A nanobody against a bacteriocin immunity protein from Companilactobacillus suantsaicola

The nanobody covered a largely helical surface of the Companilactobacillus suantsaicola bacteriocin immunity protein, where charged side chains bordered a nonpolar patch. All structures and outcomes described here were computed, and none rests on a binding measurement.

Target sequence, which may be one domain of the protein: MIKEVFMNQKEREKLMMDRLSKTYSDPEVKQDKQLSELILKAATDVDNGDDCNMVSSRLCRSMSLHAVLLNNENKSLPKAGLDLYNEIVHQKNIYDGIATAAFLSGIWFN

Starting nanobody: QVQLVESGGGLVQAEGSLRLSCLVSGDTDDYIHPGWYRQAPGKQREFVARIFSELFIHYADSVRGRFTISKDNSKKTLYLQMGSLQPEDTAVYYCRLRDDEIYWGQGTQVTVSS

Here is the predicted structure of the unmutated complex.
């Protein structure tokens, strides 16, 4: 948690890729073809140099939609998928808080 | 600081096989995302295969089932085993590594005759 606040971009990319890879390797995730493809897309975007926060936002939105569709069929995300979602939502919230504080500090101290 | 040297290219008949190697020198992270790309004459460079982790490997649709990417960390070498080669596979093949920066090798020519 605190370590994530002080991470540089390379460290954020490594953490994101570790999380995606762990989730992609999970047997229950492999059975969910749509989820597997969302994870593959996110990993490809990170490896191509896309901003990790943008990748996380797109992945969260896509996983949320997928989770709703599964719920309509009385299904749910595999546990590893839910763990991934919670991890990247938590990281996004930390980053958004830092960006807001930096913006307000610049306005007041400028 | 990171250098990539490809080898193993050549001329091969259609339906033949080749194994490409990419020697990685320099200081790299343990968490390496190596890959192969190719560029045919007059075309843009295109993705062929990439390793995200031992259990997370991605192939372009055009090569899935025919090509196998692998690596040997002890030898700092990335491989591309190419089977069932077709004239359309003719290209310069490049290995790519992303760390702090994107690193490319100089490429190795693969030519597949009909």
């Amino acid at each position: 948690m605190i370590k994530e606040v002080f991470m540089n971009q390379k460290e954020r990319e490594k953490l994101m890729m570790d999380r995606l890879s762990k989730t992609y390797s999970d047997p229950e995730v492999k059975q969910d073809k749509q989820l597997s493809e969302l994870i593959l897309k996110a990993a490809t975007d990170v490896d191509n140099g896309d901003d990790c926060n943008m990748v996380s936002s797109r992945l969260c939105r896509s996983m949320s939609l997928h989770a709703v569709l599964l719920n309509n069929e009385n299904k749910s995300l595999p546990k590893a998928g839910l763990d991934l979602y919670n991890e990247i939502v938590h990281q996004k919230n930390i980053y958004d808080g830092i960006a807001t504080a930096a913006f307000l500090s610049g306005i007041w101290f400028n | 600081q990171v250098q990539l040297v490809e080898s193993g290219g050549g001329l091969v008949q259609a339906e033949g096989s080749l194994r490409l190697s990419c020697l990685v020198s320099g200081d790299t992270d343990d968490y390496i995302h190596p890959g192969w790309y190719r560029q045919a004459p007059g075309k843009q460079r295109e993705f062929v295969a990439r390793i995200f982790s031992e259990l997370f490997i991605h192939y372009a649709d055009s090569v899935r089932g025919r090509f196998t990417i692998s690596k040997d960390n002890s030898k700092k070498t990335l491989y591309l085993q190419m089977g069932s080669l077709q004239p359309e596979d003719t290209a310069v093949y490049y290995c790519r590594l992303r760390d702090d920066e994107i690193y490319w090798g100089q490429g190795t020519q693969v030519t597949v005759s009909s």

Residues were numbered sequentially along each chain, without an antibody numbering scheme. All mutations were in the nanobody's binding loops, CDR1 to CDR3. Each design was built on and compared with the baseline, the best design up to that point.

Design 1. Tryptophan was introduced in place of Tyr31 in CDR1, with tyrosine in place of Ser53 and glutamine in place of Leu55 in CDR2. Tyr31 had lain against target Asp18 and hydrogen-bonded to it, Ser53 had hydrogen-bonded to target Ser21, and Leu55 had rested on target Ser25. The combination was disfavored by the calculation, and the nanobody could not be placed reliably. The larger rings may have crowded the helix, but no mutation was isolated.

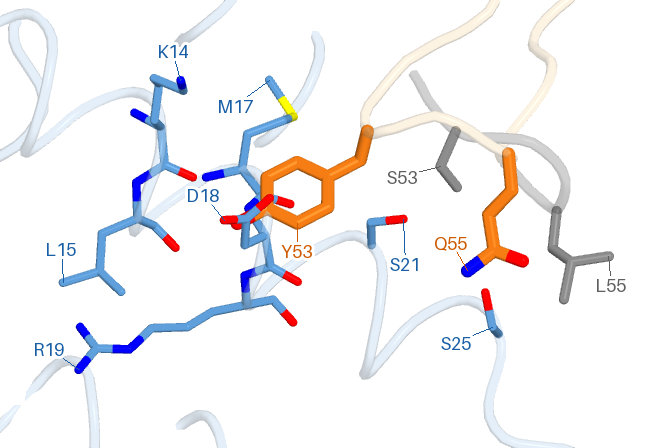
Glutamine in place of Leu55 and tyrosine in place of Ser53, overlaid on the baseline pose near target Asp18, Ser21 and Ser25, with old side chains gray, new ones orange and target residues blue. Here and below, any dashes link polar atoms that lie close in one sampled model; the description keeps to bonds found in a majority of the models.

Design 2. Tyrosine was tried in place of Leu55, the contact for target Ser25. The mutation was predicted to be harmless but no improvement, and the baseline stood. The ring only grazed target Tyr24 and Ser25, while nanobody Asp100 stopped lying against target Lys10. Position 55 probably sat at the rim, with room for a large side chain but little to gain from it.

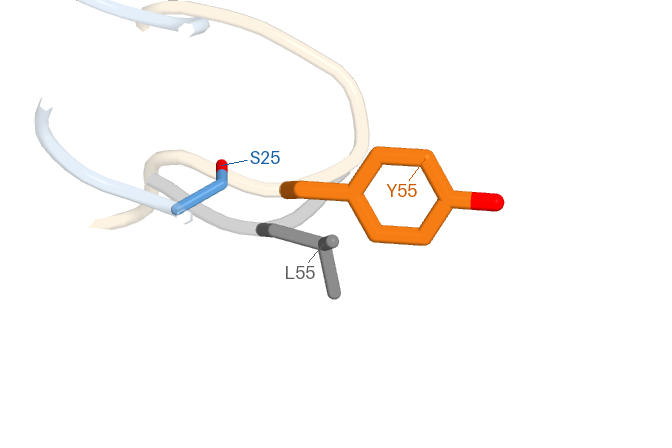
Tyrosine in place of Leu55, near target Ser25.

Design 3. This design had tyrosine in place of Phe52 in CDR2 and threonine in place of Arg98 in CDR3. Phe52 had covered target Met17, Ala43, Thr44 and Asp47, and Arg98 had formed a salt bridge with target Glu13. The pair was predicted to weaken binding and gave no dependable pose. Either a buried hydroxyl or the missing positive charge could have been responsible.

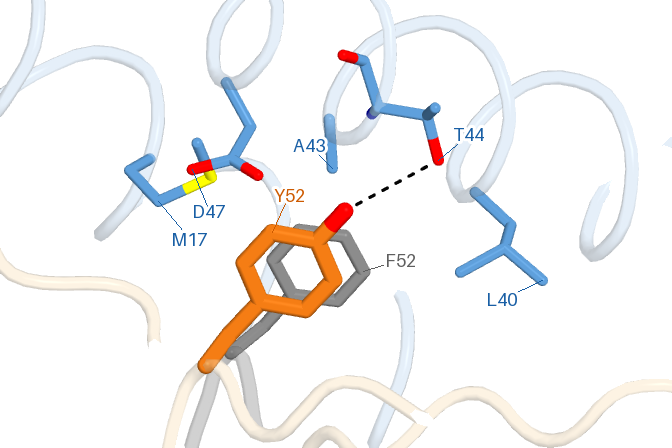
Tyrosine in place of Phe52, near target Met17, Ala43, Thr44 and Asp47.

Design 4. CDR1 received arginine in place of Asp29 and leucine in place of Tyr31. Asp29 had paired with target Lys10, and Tyr31 with target Asp18. The change was computed to be neutral and was not adopted. Neither new residue kept a steady contact, and nanobody Asp100 again ceased to lie against target Lys10. The two original CDR1 contacts thus seemed to contribute little in this baseline.

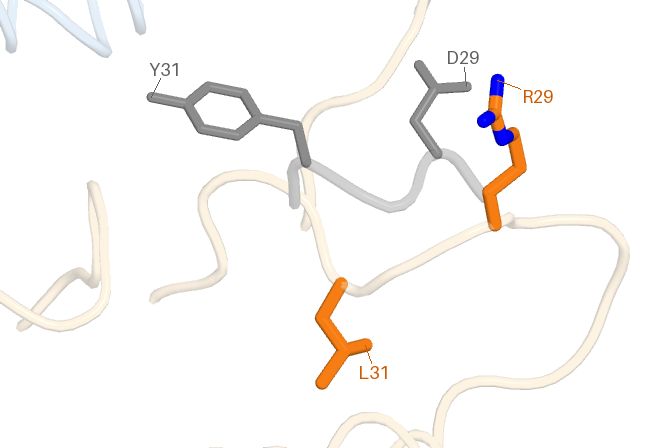
Leucine in place of Tyr31 and arginine in place of Asp29, with the old nanobody overlaid on the new pose and no target residue close enough to draw.

Design 5. Asparagine in place of Tyr31 was combined with valine in place of His33, also in CDR1. Tyr31 had contacted target Asp18, while His33 had lain on target Met17 and hydrogen-bonded to target Asp47. The calculation favored this design, which became the baseline. The pose shifted, bringing Asn31 against target Lys14 and Val33 against Asp47. Smaller side chains may have let the loop seat better, although their separate effects were unknown.

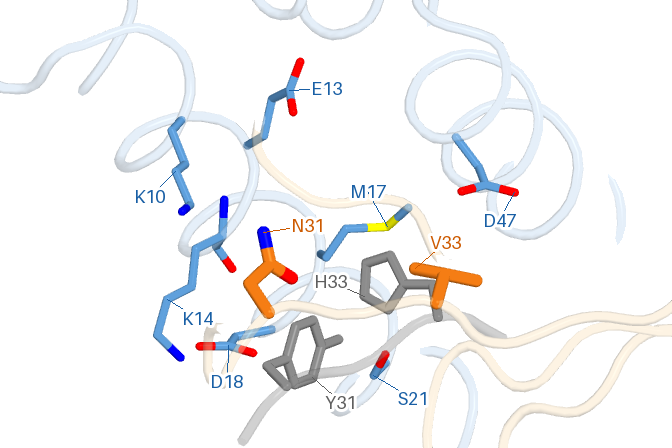
Asparagine in place of Tyr31 and valine in place of His33, near target Lys14, Met17, Asp18 and Asp47.

Design 6. The mutations were tryptophan in place of Phe56 in CDR2 and aspartate in place of Arg96 in CDR3. Phe56 had nestled among target Ser21, Tyr24, Ile39, Leu40 and Ala43. Arg96 had held target Asp47 through a salt bridge and a hydrogen bond to its backbone. The result was computed to be strongly unfavorable, with the binding position left uncertain. Aspartate would be expected to repel Asp47, and tryptophan may have overfilled the pocket.

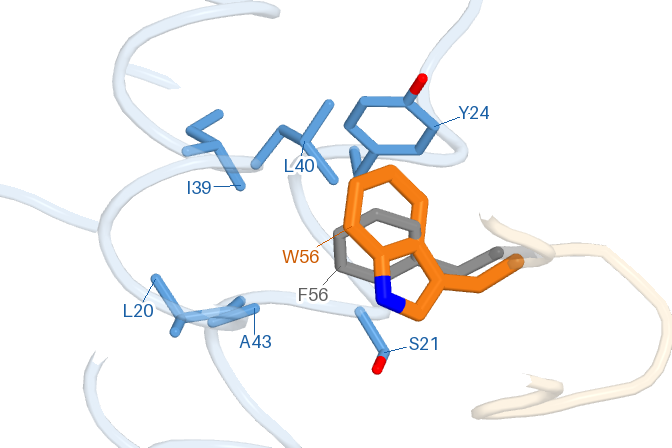
Tryptophan in place of Phe56, overlaid on the baseline pose near target Tyr24, Ile39, Leu40 and Ala43.

Design 7. Threonine stood in place of Ser53, which by then only brushed target Ser21. This mutation was predicted to be harmful. The pose moved, leaving Thr53 in faint contact with target Met17 and Asp47. The added methyl branch may have been difficult to accommodate in the original arrangement.

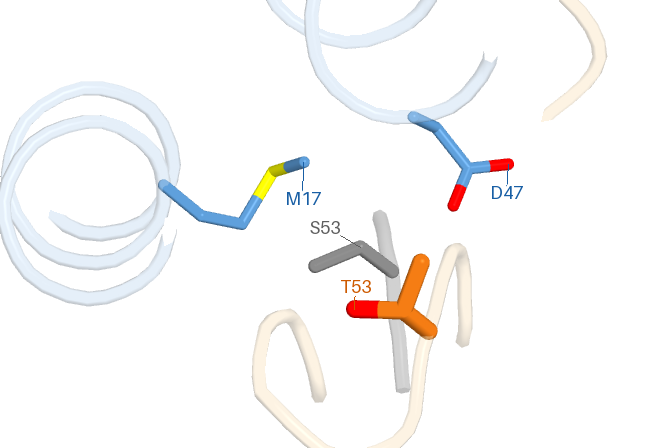
Threonine in place of Ser53, near target Met17 and Asp47, with the old nanobody overlaid on the new pose.

Design 8. Glycine was put in place of Asp100, a CDR3 residue that had lain against target Lys10 and formed a salt bridge with it. The mutation was predicted to strengthen binding and was carried forward. Gly100 made only marginal contact with that lysine. Lost contacts could not explain the gain, but glycine may have eased the loop's backbone or relieved crowding beside nanobody Asp99, another partner of the lysine.

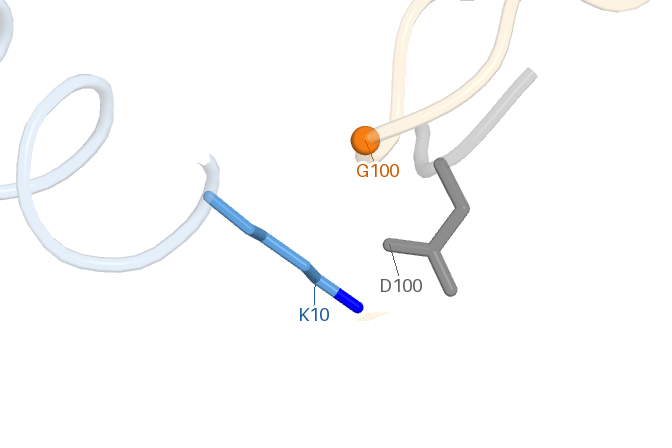
Glycine in place of Asp100, near target Lys10.

Design 9. Each loop carried a mutation: glutamine in place of Asn31, aspartate in place of His58 in CDR2, and lysine in place of Arg98. Asn31 had touched target Lys14 and hydrogen-bonded to target Asp18, His58 had rested on target Leu40, and Arg98 had paired with target Glu13 while touching Asp47. The set was computed to be favorable, and all three entered the baseline. Gln31 made a backbone hydrogen bond to Lys14 and lay against Asp18. Asp58 and Lys98 kept their predecessors' partners, and nanobody Phe52 lost target Thr44. These modest differences did not reveal which mutation helped.

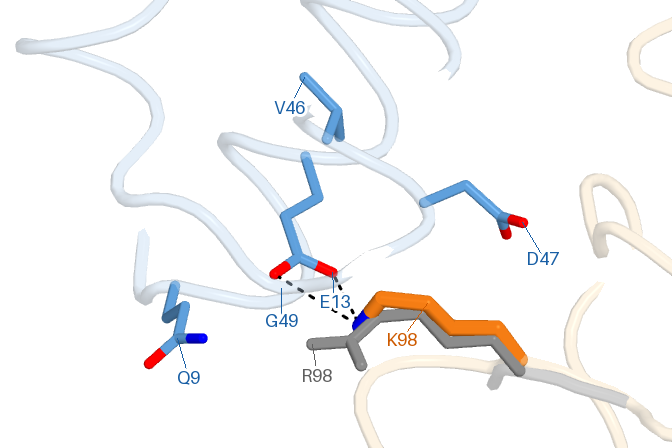
Lysine in place of Arg98, near target Glu13 and Asp47.

Design 10. Isoleucine was tested in place of Phe52, then spanning target Met17, Ala43 and Asp47. Binding was predicted to weaken. Ile52 reached only Met17, and new contacts from nanobody Gln31, Arg50 and Ser53 did not compensate. A broad, flat ring apparently bridged this patch better than a short, branched chain.

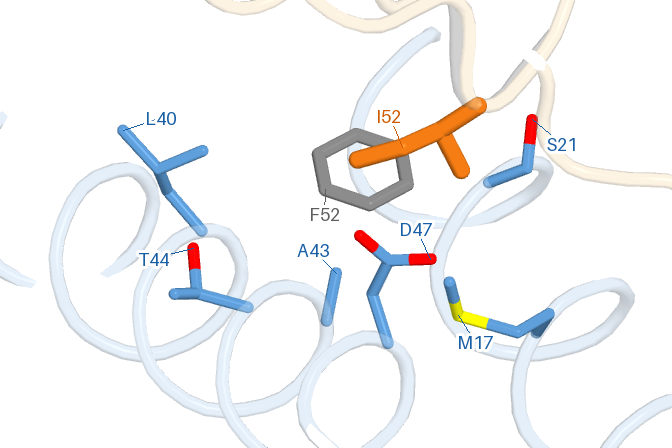
Isoleucine in place of Phe52, near target Met17, Ala43 and Asp47.

Design 11. Histidine in place of Val33 and arginine in place of Lys98 restored two starting residues, alongside methionine in place of Phe56. Val33 had touched target Met17 and Asp47, Lys98 had engaged target Glu13 and Asp47, and Phe56 had filled the pocket by target Tyr24. The design was strongly disfavored by the calculation. His33 regained its hydrogen bond to Asp47, Arg98 retained only Glu13, and Met56 exchanged target Ile39 for Leu20. Nanobody Gln31, Phe52 and Ser53 also gained contacts, so the contacts alone did not explain the decline. Flexible methionine may have fitted less snugly, or the reversions may have undone earlier gains.

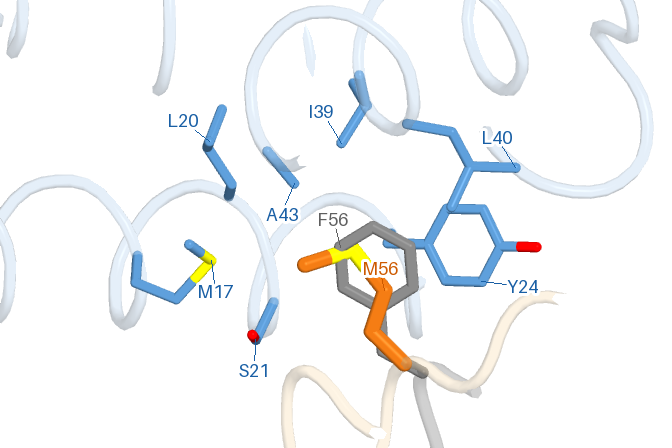
Methionine in place of Phe56, near target Leu20, Tyr24, Ile39 and Leu40.

Design 12. CDR2 was given phenylalanine in place of Arg50, leucine in place of Phe52 and methionine in place of Phe56. Arg50 had formed a salt bridge with target Asp47, and the two rings had covered the patch from target Met17 to Leu40. The mutations were predicted to be very harmful, and no reliable complex emerged. Losing a charge partner and both rings together probably undermined the core of the interface.

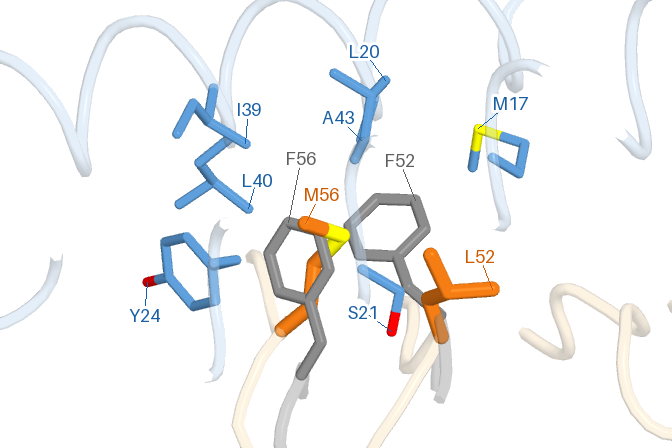
Methionine in place of Phe56 and leucine in place of Phe52, near target Met17, Tyr24, Leu40 and Ala43.

Design 13. Alanine was introduced in place of Gly100, which had skimmed target Lys10 and Glu13. It was computed to be unfavorable, even though Ala100 settled against Lys10. Since glycine had also outperformed aspartate, the loop probably benefited from its backbone freedom or lack of a side chain.

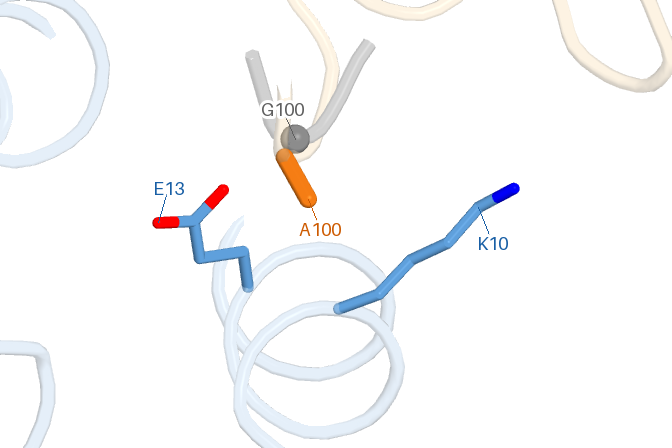
Alanine in place of Gly100, near target Lys10 and Glu13.

Design 14. This design combined glutamine in place of Asp29, glutamate in place of Phe56 and methionine in place of Asp58. Asp29 had by then formed salt bridges with target Lys10 and Lys14, Phe56 had occupied its pocket, and Asp58 had touched target Leu40. Binding was predicted to weaken greatly, and the pose could not be established. A charge in the largely nonpolar pocket was a plausible cause, perhaps compounded by the loss of the acid at position 29.

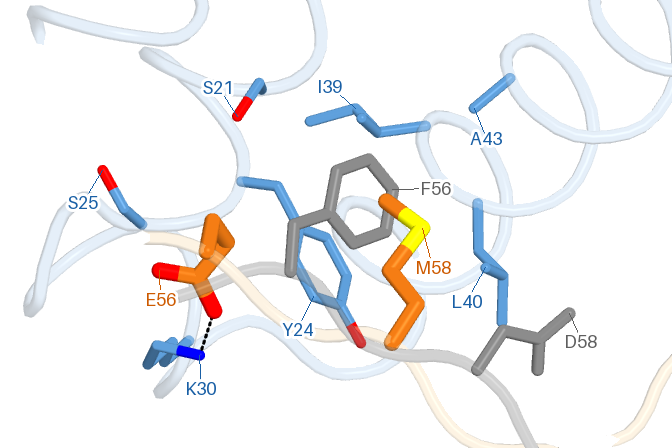
Glutamate in place of Phe56 and methionine in place of Asp58, near target Tyr24, Ile39, Leu40 and Ala43.

Design 15. Glutamate in place of Asp29 accompanied arginine in place of Gly100. Asp29 had paired with target Lys10 and Lys14, while Gly100 had lightly touched target Lys10 and Glu13. The calculation strongly disfavored the pair. Both new residues merely brushed Lys10, and the salt bridges from position 29 disappeared, although nanobody Gln31 and Phe56 gained contacts. Glutamate may have been too long, while arginine removed the glycine and brought positive charge toward a lysine.

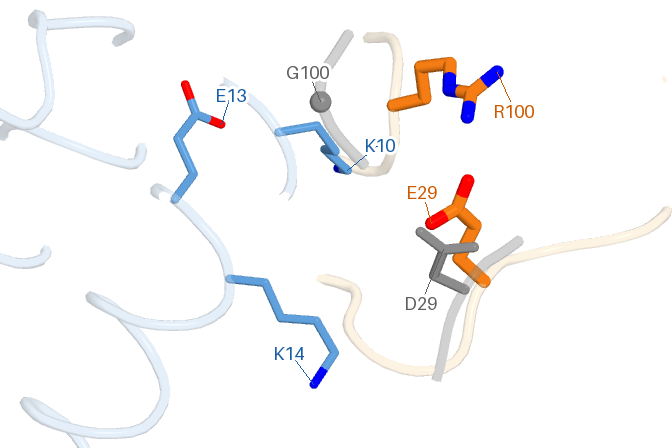
Glutamate in place of Asp29 and arginine in place of Gly100, near target Lys10, Glu13 and Lys14.

Design 16. Glutamine was used in place of Ser53, and serine in place of Lys98. Ser53 had grazed target Ser21 and Ser25, whereas Lys98 had formed a salt bridge with target Glu13 and touched Asp47. The outcome was computed to be highly unfavorable, with no trustworthy placement on the target. As in design 3, position 98 had lost its charge, but enlarging position 53 could also have contributed.

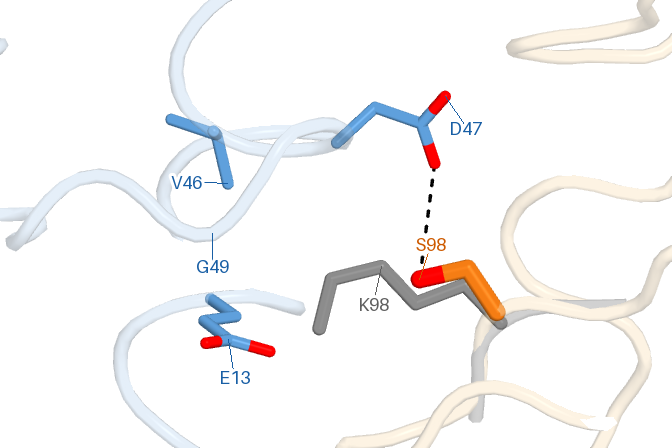
Serine in place of Lys98, near target Glu13 and Asp47.

Design 17. Isoleucine was tried in place of Leu55, which still rested on target Ser25. The mutation was predicted to be harmful. Ile55 kept that contact, and nanobody Gln31, Ser53 and Phe56 gained others, so the contacts offered no explanation. Branching next to the backbone, which neither leucine nor the tolerated tyrosine has, may have strained the loop.

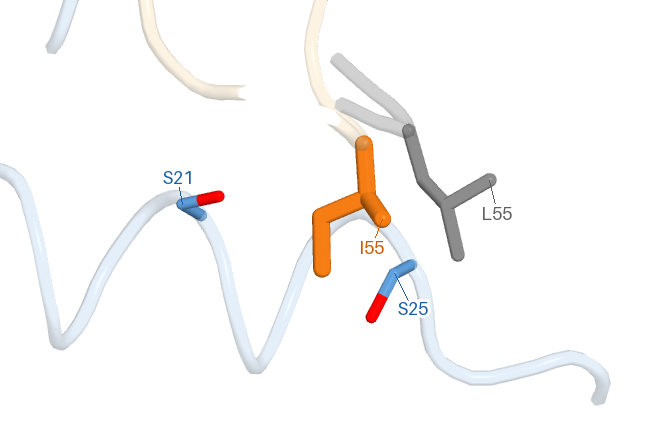
Isoleucine in place of Leu55, near target Ser21 and Ser25.

The best design overall was design 9, which carried Gln31, Val33, Asp58, Lys98 and Gly100. It was strongly favored over the starting nanobody by the calculation, and its interface was modelled with moderate confidence.

Final nanobody: QVQLVESGGGLVQAEGSLRLSCLVSGDTDDQIVPGWYRQAPGKQREFVARIFSELFIDYADSVRGRFTISKDNSKKTLYLQMGSLQPEDTAVYYCRLKDGEIYWGQGTQVTVSS

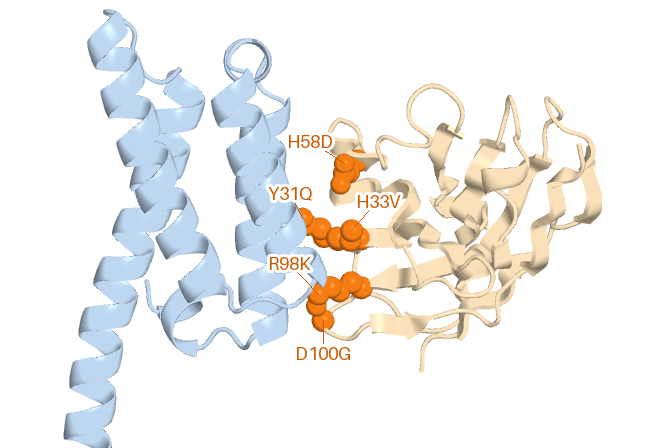
The whole final complex, with the target pale blue, the nanobody pale orange and side chains that differ from the start shown as orange spheres.

The predictions favored a binder with an aromatic core flanked by complementary charges. Nanobody Phe52 covered target Met17, Ala43 and Asp47, and Phe56 filled the pocket lined by target Tyr24, Ile39 and Leu40. Every design that replaced either ring fared worse, although only position 52 was tested alone. On the positive side, nanobody Arg50 and Arg96 paired with target Asp47, and Lys98 with target Glu13. On the negative side, nanobody Asp29 and Asp99 faced target Lys10 and Lys14. The evidence for these charges came from modelled contacts and combined mutations, and Asp99 was never varied.

Around this core, the calculation favored glycine at nanobody position 100, serine at 53 and leucine at 55, where tyrosine was tolerated. Glutamine at 31, valine at 33 and aspartate at 58 were favored as parts of combinations. The predictions argued against branching next to the backbone at 52, 53 or 55, any side chain at 100, and removal of the positive charges facing target Glu13 and Asp47.